The nanobody covers a mixed surface on a SprT-like domain-containing protein from Bacillota. Part of that surface is helical, with aromatic and aliphatic side chains lying among charged ones, and part is made of loops that offer small polar groups and exposed backbone.

Target sequence: MFTINGIEWNLIFVNSASPDLLRSDGTTSLAVTDWSCRSIFVSTAPKGAYLRRIIAHELCHAFCFSYDIEMPIEQEEYLAGWISLYGTDLVYLLDNIMSSLARRAV

Starting nanobody sequence: EVQLVESGGGLVQAGGSLRLSCAASGFTSRIGLMTWYRQAPGKEREWVAAIQIDGDISYADSVKGRFTISRDNSKNTVYLQMNSLKPEDTAVYYCNVVPDDPFDPDKGYWGQGTQVTVSS

Structure prediction before any mutation:
Amino acid sequence: MFTINGIEWNLIFVNSASPDLLRSDGTTSLAVTDWSCRSIFVSTAPKGAYLRRIIAHELCHAFCFSYDIEMPIEQEEYLAGWISLYGTDLVYLLDNIMSSLARRAV
Amino acid sequence: EVQLVESGGGLVQAGGSLRLSCAASGFTSRIGLMTWYRQAPGKEREWVAAIQIDGDISYADSVKGRFTISRDNSKNTVYLQMNSLKPEDTAVYYCNVVPDDPFDPDKGYWGQGTQVTVSS
């Protein structure tokens, strides 16, 4: 359980064959963000850094729901992919730059 | 077109061994996750073993020490070596394959399954 913009969310691990992960084309997702119940459903199969990337992807969707940010779904998927790959590195680099600037401003 | 072909099932005596294969074709990206599941008659499909692109491997408690998952990236094939088989391992075994595509990461594909029957 966690909170985004005052909204409580659940992270729920399910079997990869669960209907909560089934797509309309008969394939299964590794994770699904469901606004109707404010839950992220995640397959139990992925582990470690791979799991981290999958959850980061879904957190992008949860943020968009929680802050009422609308965009075409193709665009949102691209953003989620970008965040899942580079989000941590971007924030870490930004923090390091800002720390360097603070040290220069005596 | 994506295709998954499981093979290597059959009838075997308890204590015996089988090696399952799942050959994947039609994928345009590297395979991120390969998983074996099984489904006995009248039961829900259950997770058995998984191997990730980074080499991380996991097993269900019921098969630890008896089953070994491996992959051959040059052939896009995952294997399940099943040793010390028990009648309760009788099931249809399915592979599930998810490509490693961060911008479209969630499409897992199912094979048609291969029957494993372990007689007592």
């Amino acid at each position: 359980m966690f909170t985004i913009n005052g909204i409580e969310w659940n992270l729920i691990f399910v079997n990869s064959a669960s209907p909560d992960l089934l797509r309309s084309d008969g394939t299964t997702s590794l994770a699904v963000t469901d606004w109707s119940c404010r839950s992220i459903f995640v397959s139990t199969a992925p582990k470690g850094a791979y799991l981290r990337r999958i959850i980061a992807h879904e957190l992008c969707h949860a943020f968009c729901f929680s802050y009422d940010i609308e965009m075409p779904i193709e665009q949102e998927e691209y953003l989620a992919g970008w965040i899942s790959l580079y989000g941590t590195d971007l924030v870490y680099l930004l923090d390091n730059i800002m720390s360097s600037l603070a040290r220069r401003a005596v | 077109e994506v295709q998954l072909v499981e093979s290597g099932g059959g009838l075997v005596q308890a204590g015996g061994s089988l090696r399952l294969s799942c050959a994947a074709s039609g994928f345009t990206s590297r395979i991120g996750l390969m998983t074996w599941y099984r489904q006995a008659p009248g039961k829900e499909r259950e997770w058995v073993a998984a191997i990730q692109i980074d080499g991380d491997i996991s097993y269900a408690d019921s098969v630890k020490g008896r089953f070994t998952i491996s992959r051959d990236n040059s052939k896009n094939t995952v294997y399940l070596q099943m040793n010390s088989l028990k009648p309760e391992d009788t099931a249809v075994y399915y592979c599930n394959v998810v490509p490693d595509d961060p911008f479209d990461p969630d499409k897992g594909y199912w094979g048609q399954g291969t029957q494993v029957t372990v007689s007592s």

All structures and binding effects here are computed, not measured. Residues are numbered sequentially along each chain, without an antibody numbering scheme. Each round makes one or two replacements in the baseline, the best design so far.

## Round 1: L33E+D106S

The L33E+D106S variant looks like a worse binder than the baseline in the prediction. In the starting design, L33 in CDR1 rests against target A45 and Y50, while D106 in CDR3 touches target S29 and lies near the like charge of target E58.

The variant cannot be placed reliably, so its contacts are unknown. Serine should ease the charge repulsion, but burying glutamate in place of leucine may cost more. The pair is dropped.

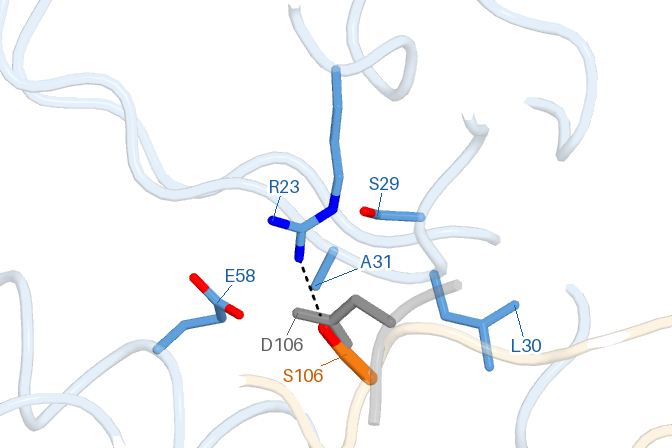
D106S near target S29, L30 and E58, with the old side chain in gray, the new one in orange and target residues in blue. In every panel, a dashed line is a polar contact in that particular model; the discussion ignores those that don't recur across predictions.

## Round 2: L33H+G108D

Carrying L33H+G108D, the binder is predicted to be impaired relative to the baseline. Position 33 again trades its leucine for something more polar. G108 in CDR3, whose backbone hydrogen-bonds to that of target T28, gains a charged side chain.

No dependable complex emerges. Either replacement could bring a polar group to a place where it sheds water without finding a partner, and neither is kept.

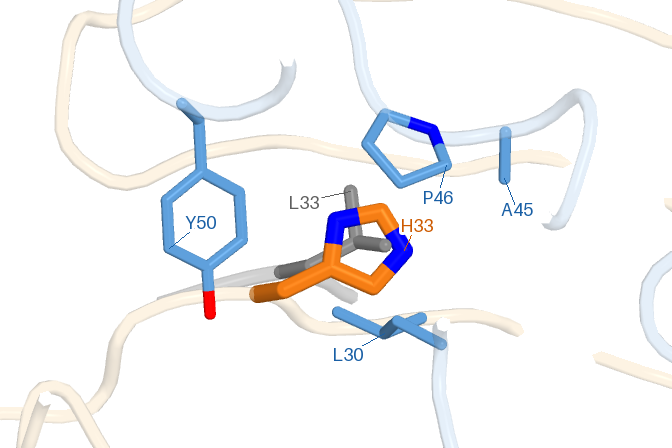
L33H beside target L30, A45, P46 and Y50.

## Round 3: K107V

The K107V variant keeps about the same predicted affinity as the baseline. K107 in CDR3 lies against target R23, bringing positive charges together. Valine gives up both that contact and the repulsion and touches target T27, while binder S58 picks up a contact with target K47.

These gains and losses seem to cancel, so removing a like-charge pair need not pay by itself. The baseline retains K107.

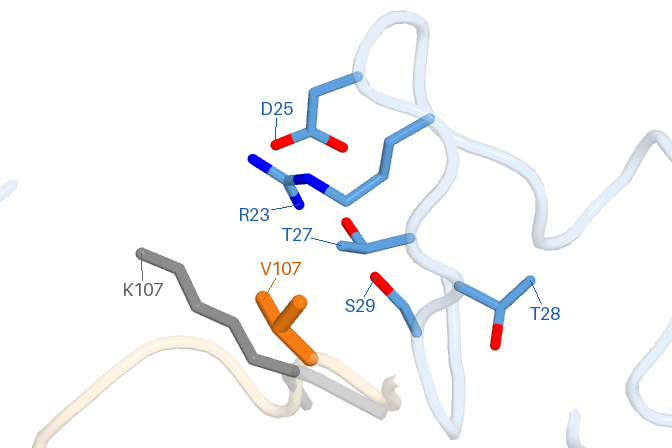
K107V with target R23, D25 and T27.

## Round 4: T35R+P102Y

If T35R+P102Y is made, the binder is expected to bind worse than the baseline. T35 in CDR1 only grazes target A45, whereas P102 in CDR3 sits against the target's helical residues R53 and L85.

The variant's position on the target is uncertain. Both new side chains are much larger and may not fit, and losing proline could also loosen CDR3. The baseline stands.

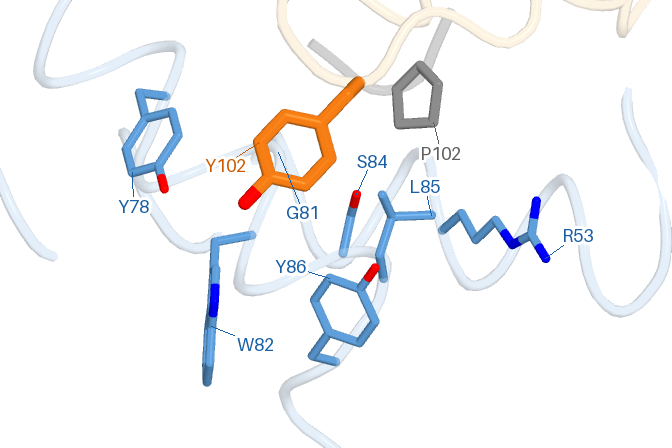
P102Y among target R53, W82, S84 and L85.

## Round 5: A50L+G108R

On a quick computational pass, A50L+G108R seems to hurt binding. A50 in CDR2 is just within reach of target A45, and G108 makes the backbone bond to target T28.

Modelling gives no trustworthy arrangement for this pair. Leucine might crowd its neighbours, or the long, charged arginine might suit the target loop poorly. The two effects cannot be separated, and both replacements are discarded.

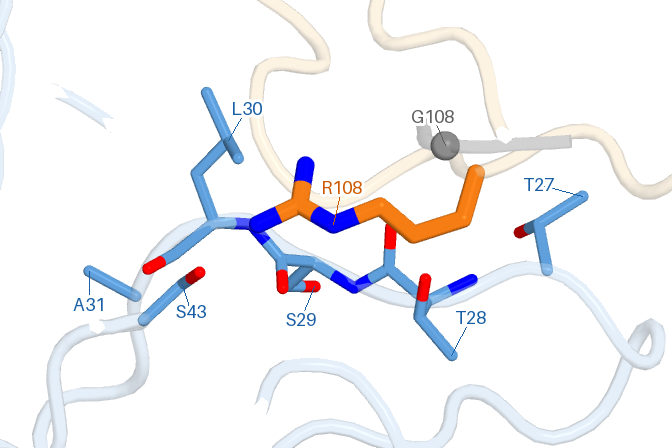
G108R near target T28, S29 and L30, with the variant laid onto the earlier design's pose.

## Round 6: G32P+Q52D

Computed scoring places G32P+Q52D below the baseline. G32 in CDR1 brushes target Y50. Q52 in CDR2 lies against target P46, K47 and Y50 and hydrogen-bonds to the K47 backbone.

With no reliable complex, any explanation is an inference. Aspartate is shorter than glutamine and lacks its hydrogen-bond donor, while proline restricts the shapes CDR1 can take. The starting design remains the baseline.

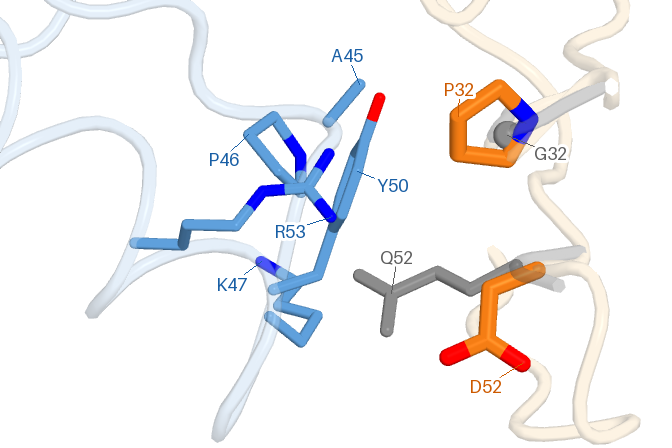
Q52D and G32P near target P46, K47 and Y50, with the variant laid onto the earlier design's pose.

## Round 7: G108I

The G108I variant looks like a better binder than the baseline in the model. Isoleucine preserves glycine's backbone bond to target T28 and adds packing against target S16, T28, S29 and L30. Elsewhere, binder L33 gains a contact with target L30 and binder K107 with target T27, while binder Y109 and W110 lose theirs with target T27 and T28, respectively.

A branched, nonpolar side chain probably helps by covering loop surface that glycine leaves open. Aspartate and arginine, tried earlier in pairs, would have brought a charge to that spot. G108I enters the baseline.

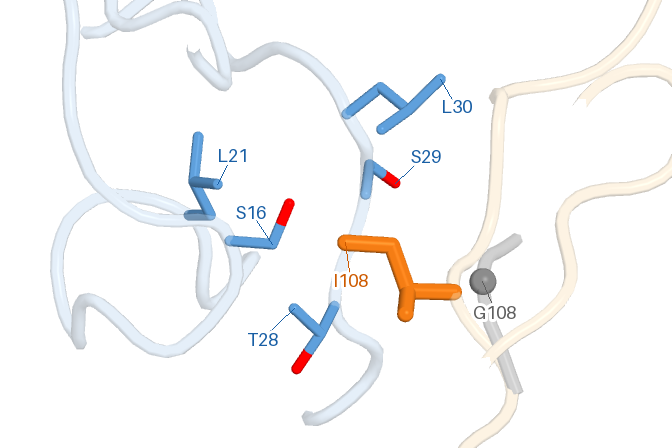
G108I with target S16, T28, S29 and L30.

## Round 8: G32A

Carrying G32A, the binder is severely impaired in predicted binding relative to the baseline. Glycine makes only glancing contact with target Y50, yet adding a methyl group leaves no convincing bound structure.

The contacts do not explain so large an effect. G32A is set aside.

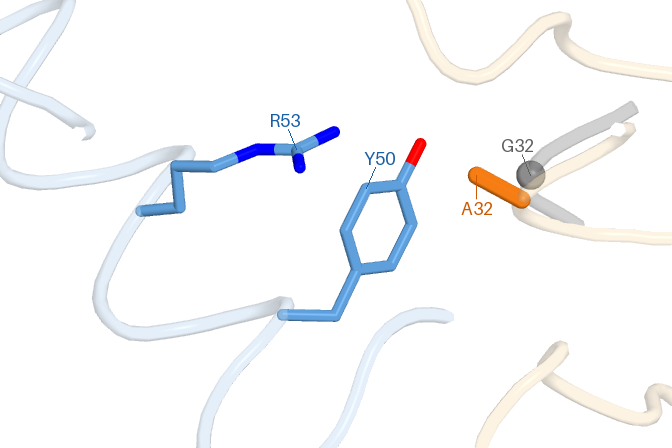
G32A beside target Y50 and R53.

## Round 9: F103I+D104T

The F103I+D104T variant loses predicted affinity against the baseline. F103 in CDR3 nestles against target Y78, G81, W82 and L85, a helical patch where glycine leaves room among large side chains. Isoleucine reaches only Y78 and G81. Next door, D104 skims target H57 and E77, and threonine skims just H57.

Losing the ring's contact with W82 and L85 is the likelier cause, although the pair does not isolate it. Neither replacement goes forward.

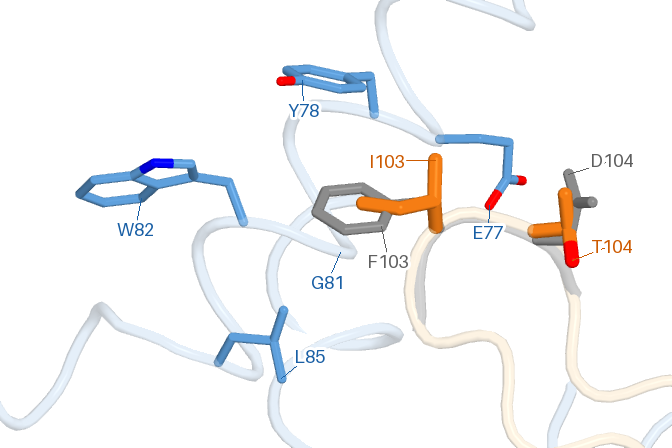
F103I and D104T with target E77, Y78, G81, W82 and L85.

## Round 10: G32H+P105R

If G32H+P105R is made, the binder is expected to bind better than the baseline. Histidine settles against target Y50, which glycine hardly reaches. In CDR3, the baseline's P105 touches target R23 and E77. Arginine still touches R23, despite their like charges, and adds a salt bridge to target D25 and a backbone hydrogen bond to target S29.

Both positions gain interactions, so neither earns sole credit. Since histidine is accommodated, alanine's result at 32 is unlikely to reflect a simple lack of room. Both replacements join G108I in the baseline.

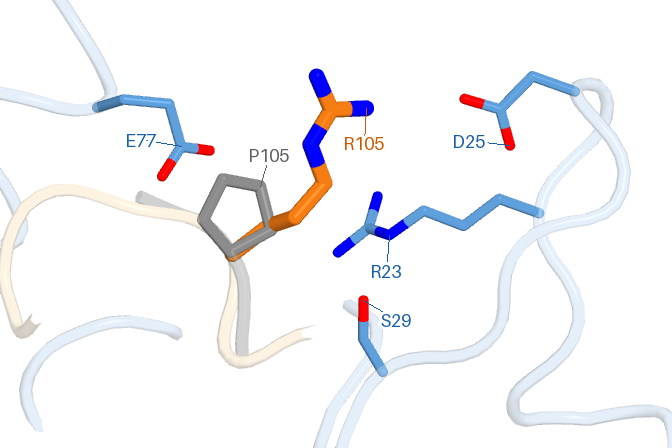
P105R among target R23, D25, S29 and E77.

## Round 11: H32F+F103W

At first computational glance, H32F+F103W seems to hurt binding badly. In the baseline, H32 meets target Y50 and F103 occupies the patch around target G81.

Both positions stay aromatic, but the variant finds no well-defined placement. Tryptophan may be too bulky for the patch, or phenylalanine may be a poor substitute for histidine's smaller, polar ring. The baseline is unchanged.

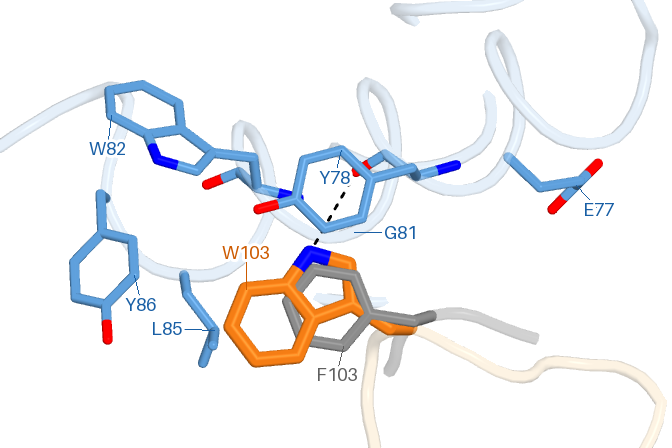
F103W with target Y78, G81, W82 and L85.

## Round 12: H32P+Q52E

Scoring of the modelled H32P+Q52E variant places it far below the baseline. H32 and Q52 both lean on target Y50, and Q52 also bonds to the backbone of target K47.

The new contacts cannot be read with confidence. Proline removes the histidine ring, and glutamate, though as long as glutamine, cannot ordinarily donate a hydrogen bond. As in round 6, proline at 32 comes with an acid at 52, so the cause stays unresolved. The pair is dropped.

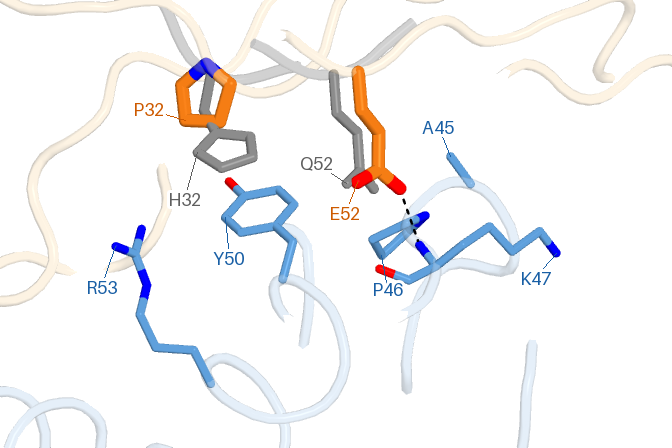
Q52E and H32P near target P46, K47 and Y50.

## Round 13: D100E

In the prediction, the D100E variant looks like neither a better nor a worse binder than the baseline. D100 in CDR3 forms a salt bridge with target R53. The longer glutamate scarcely meets that arginine, but binder D106 takes over the bridge.

This handover may explain the even result, since R53 still has an acidic partner. D100 stays.

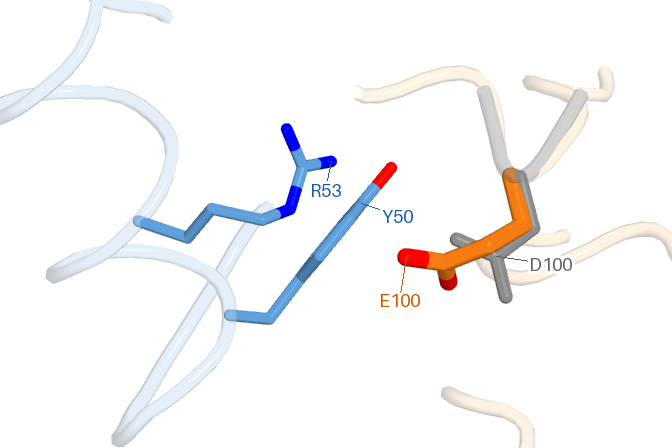
D100E beside target Y50 and R53.

## Round 14: D106E+I108V

Carrying D106E+I108V, the binder shows weaker computed binding than the baseline. Position 106 keeps its packing and backbone bond with target L30, and glutamate also reaches target I54, but it comes close to the negative charge of target E58. Valine retains isoleucine's backbone bond to target T28 and its contacts with T28, S29 and L30.

Charge repulsion, the smaller nonpolar surface of valine, or both could account for the loss. Neither replacement is kept.

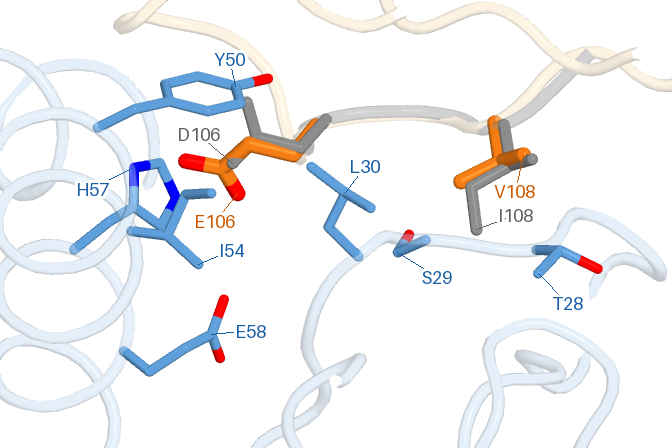
D106E and I108V with target T28, S29, L30, I54 and E58.

## Round 15: L33I

The L33I variant loses modelled affinity relative to the baseline. Leucine lies against target L30 and Y50. Isoleucine keeps Y50 but exchanges L30 for target A45, and binder R105 loses its backbone hydrogen bond to target S29.

The two side chains are isomers, so shape seems to matter here: branching nearer the backbone may shift how the binder sits on the target loop. L33 remains.

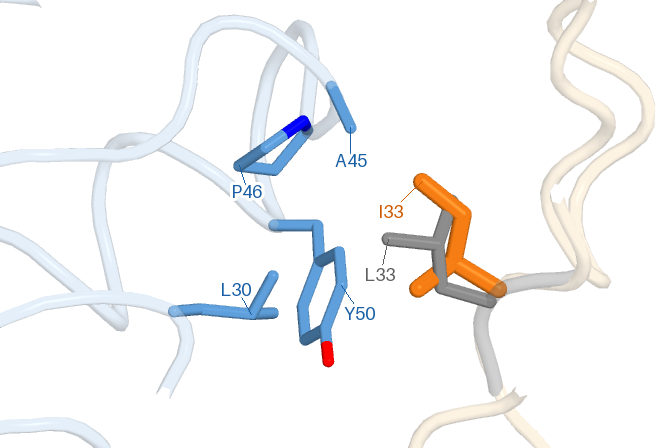
L33I among target L30, A45, P46 and Y50.

## Round 16: F103Y+D104S

A quick computational look suggests that F103Y+D104S helps binding. Tyrosine maintains phenylalanine's contacts with target Y78, G81, W82 and L85. Where D104 only skirts target H57 and E77, S104 makes a backbone hydrogen bond to H57. Binder W110 also gains a hydrogen bond to target T28.

Unlike the pair in round 9, this one preserves the aromatic ring. The benefit could come from the new bonds, the added hydroxyl or the removal of a negative charge near E77. Both replacements are carried forward.

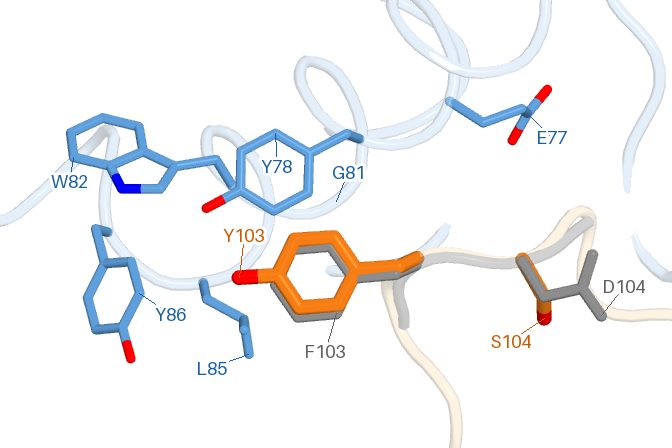
F103Y and D104S with target E77, Y78, G81, W82 and L85.

## The resulting design

The best design carries G32H+F103Y+D104S+P105R+G108I. It is predicted to bind far better than the starting nanobody, and its interface is modelled with confidence.

Final sequence: EVQLVESGGGLVQAGGSLRLSCAASGFTSRIHLMTWYRQAPGKEREWVAAIQIDGDISYADSVKGRFTISRDNSKNTVYLQMNSLKPEDTAVYYCNVVPDDPYSRDKIYWGQGTQVTVSS

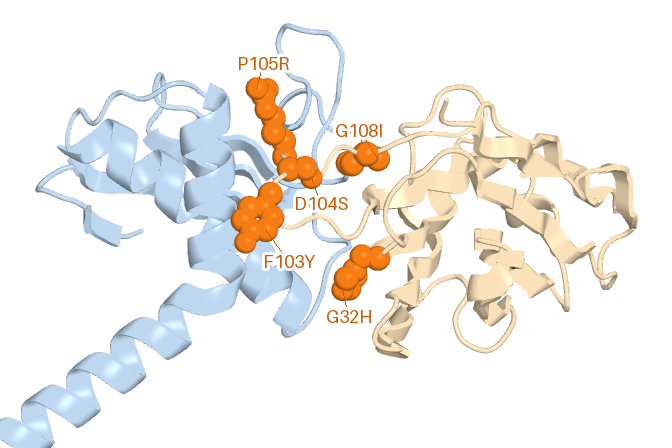
The whole final complex, with the target in pale blue, the binder in pale orange and the side chains that differ from the start as orange spheres.

## What this target wants

The predictions favor a CDR3 that holds both the helices and the loops. On the helical side, binder position 103 suits a single aromatic ring against target Y78, G81, W82 and L85, flanked in the best design by P102 and a small, neutral S104. An acidic residue, here D100, pairs with target R53.

On the loop side, binder positions 106 and 108 pair their backbones with target L30 and T28. Isoleucine at 108 is the only replacement predicted to help on its own. Binder R105 is tolerated beside target R23, perhaps because it can reach an acid: target D25 at first, and E77 in the final complex.

Around target Y50, the favored binder residues are histidine at 32, leucine at 33 and glutamine at 52. Framework residues Y37, R45 and W110, never varied, hold the target's N15 to A17 stretch.

The predictions argue against alanine at 32 and isoleucine at 33. With less certainty, because these come in pairs, they also discourage proline or phenylalanine at 32, polar residues at 33, acids at 52, added bulk at 35, 50 or 102, isoleucine or tryptophan at 103, glutamate at 106, and valine or a charge at 108.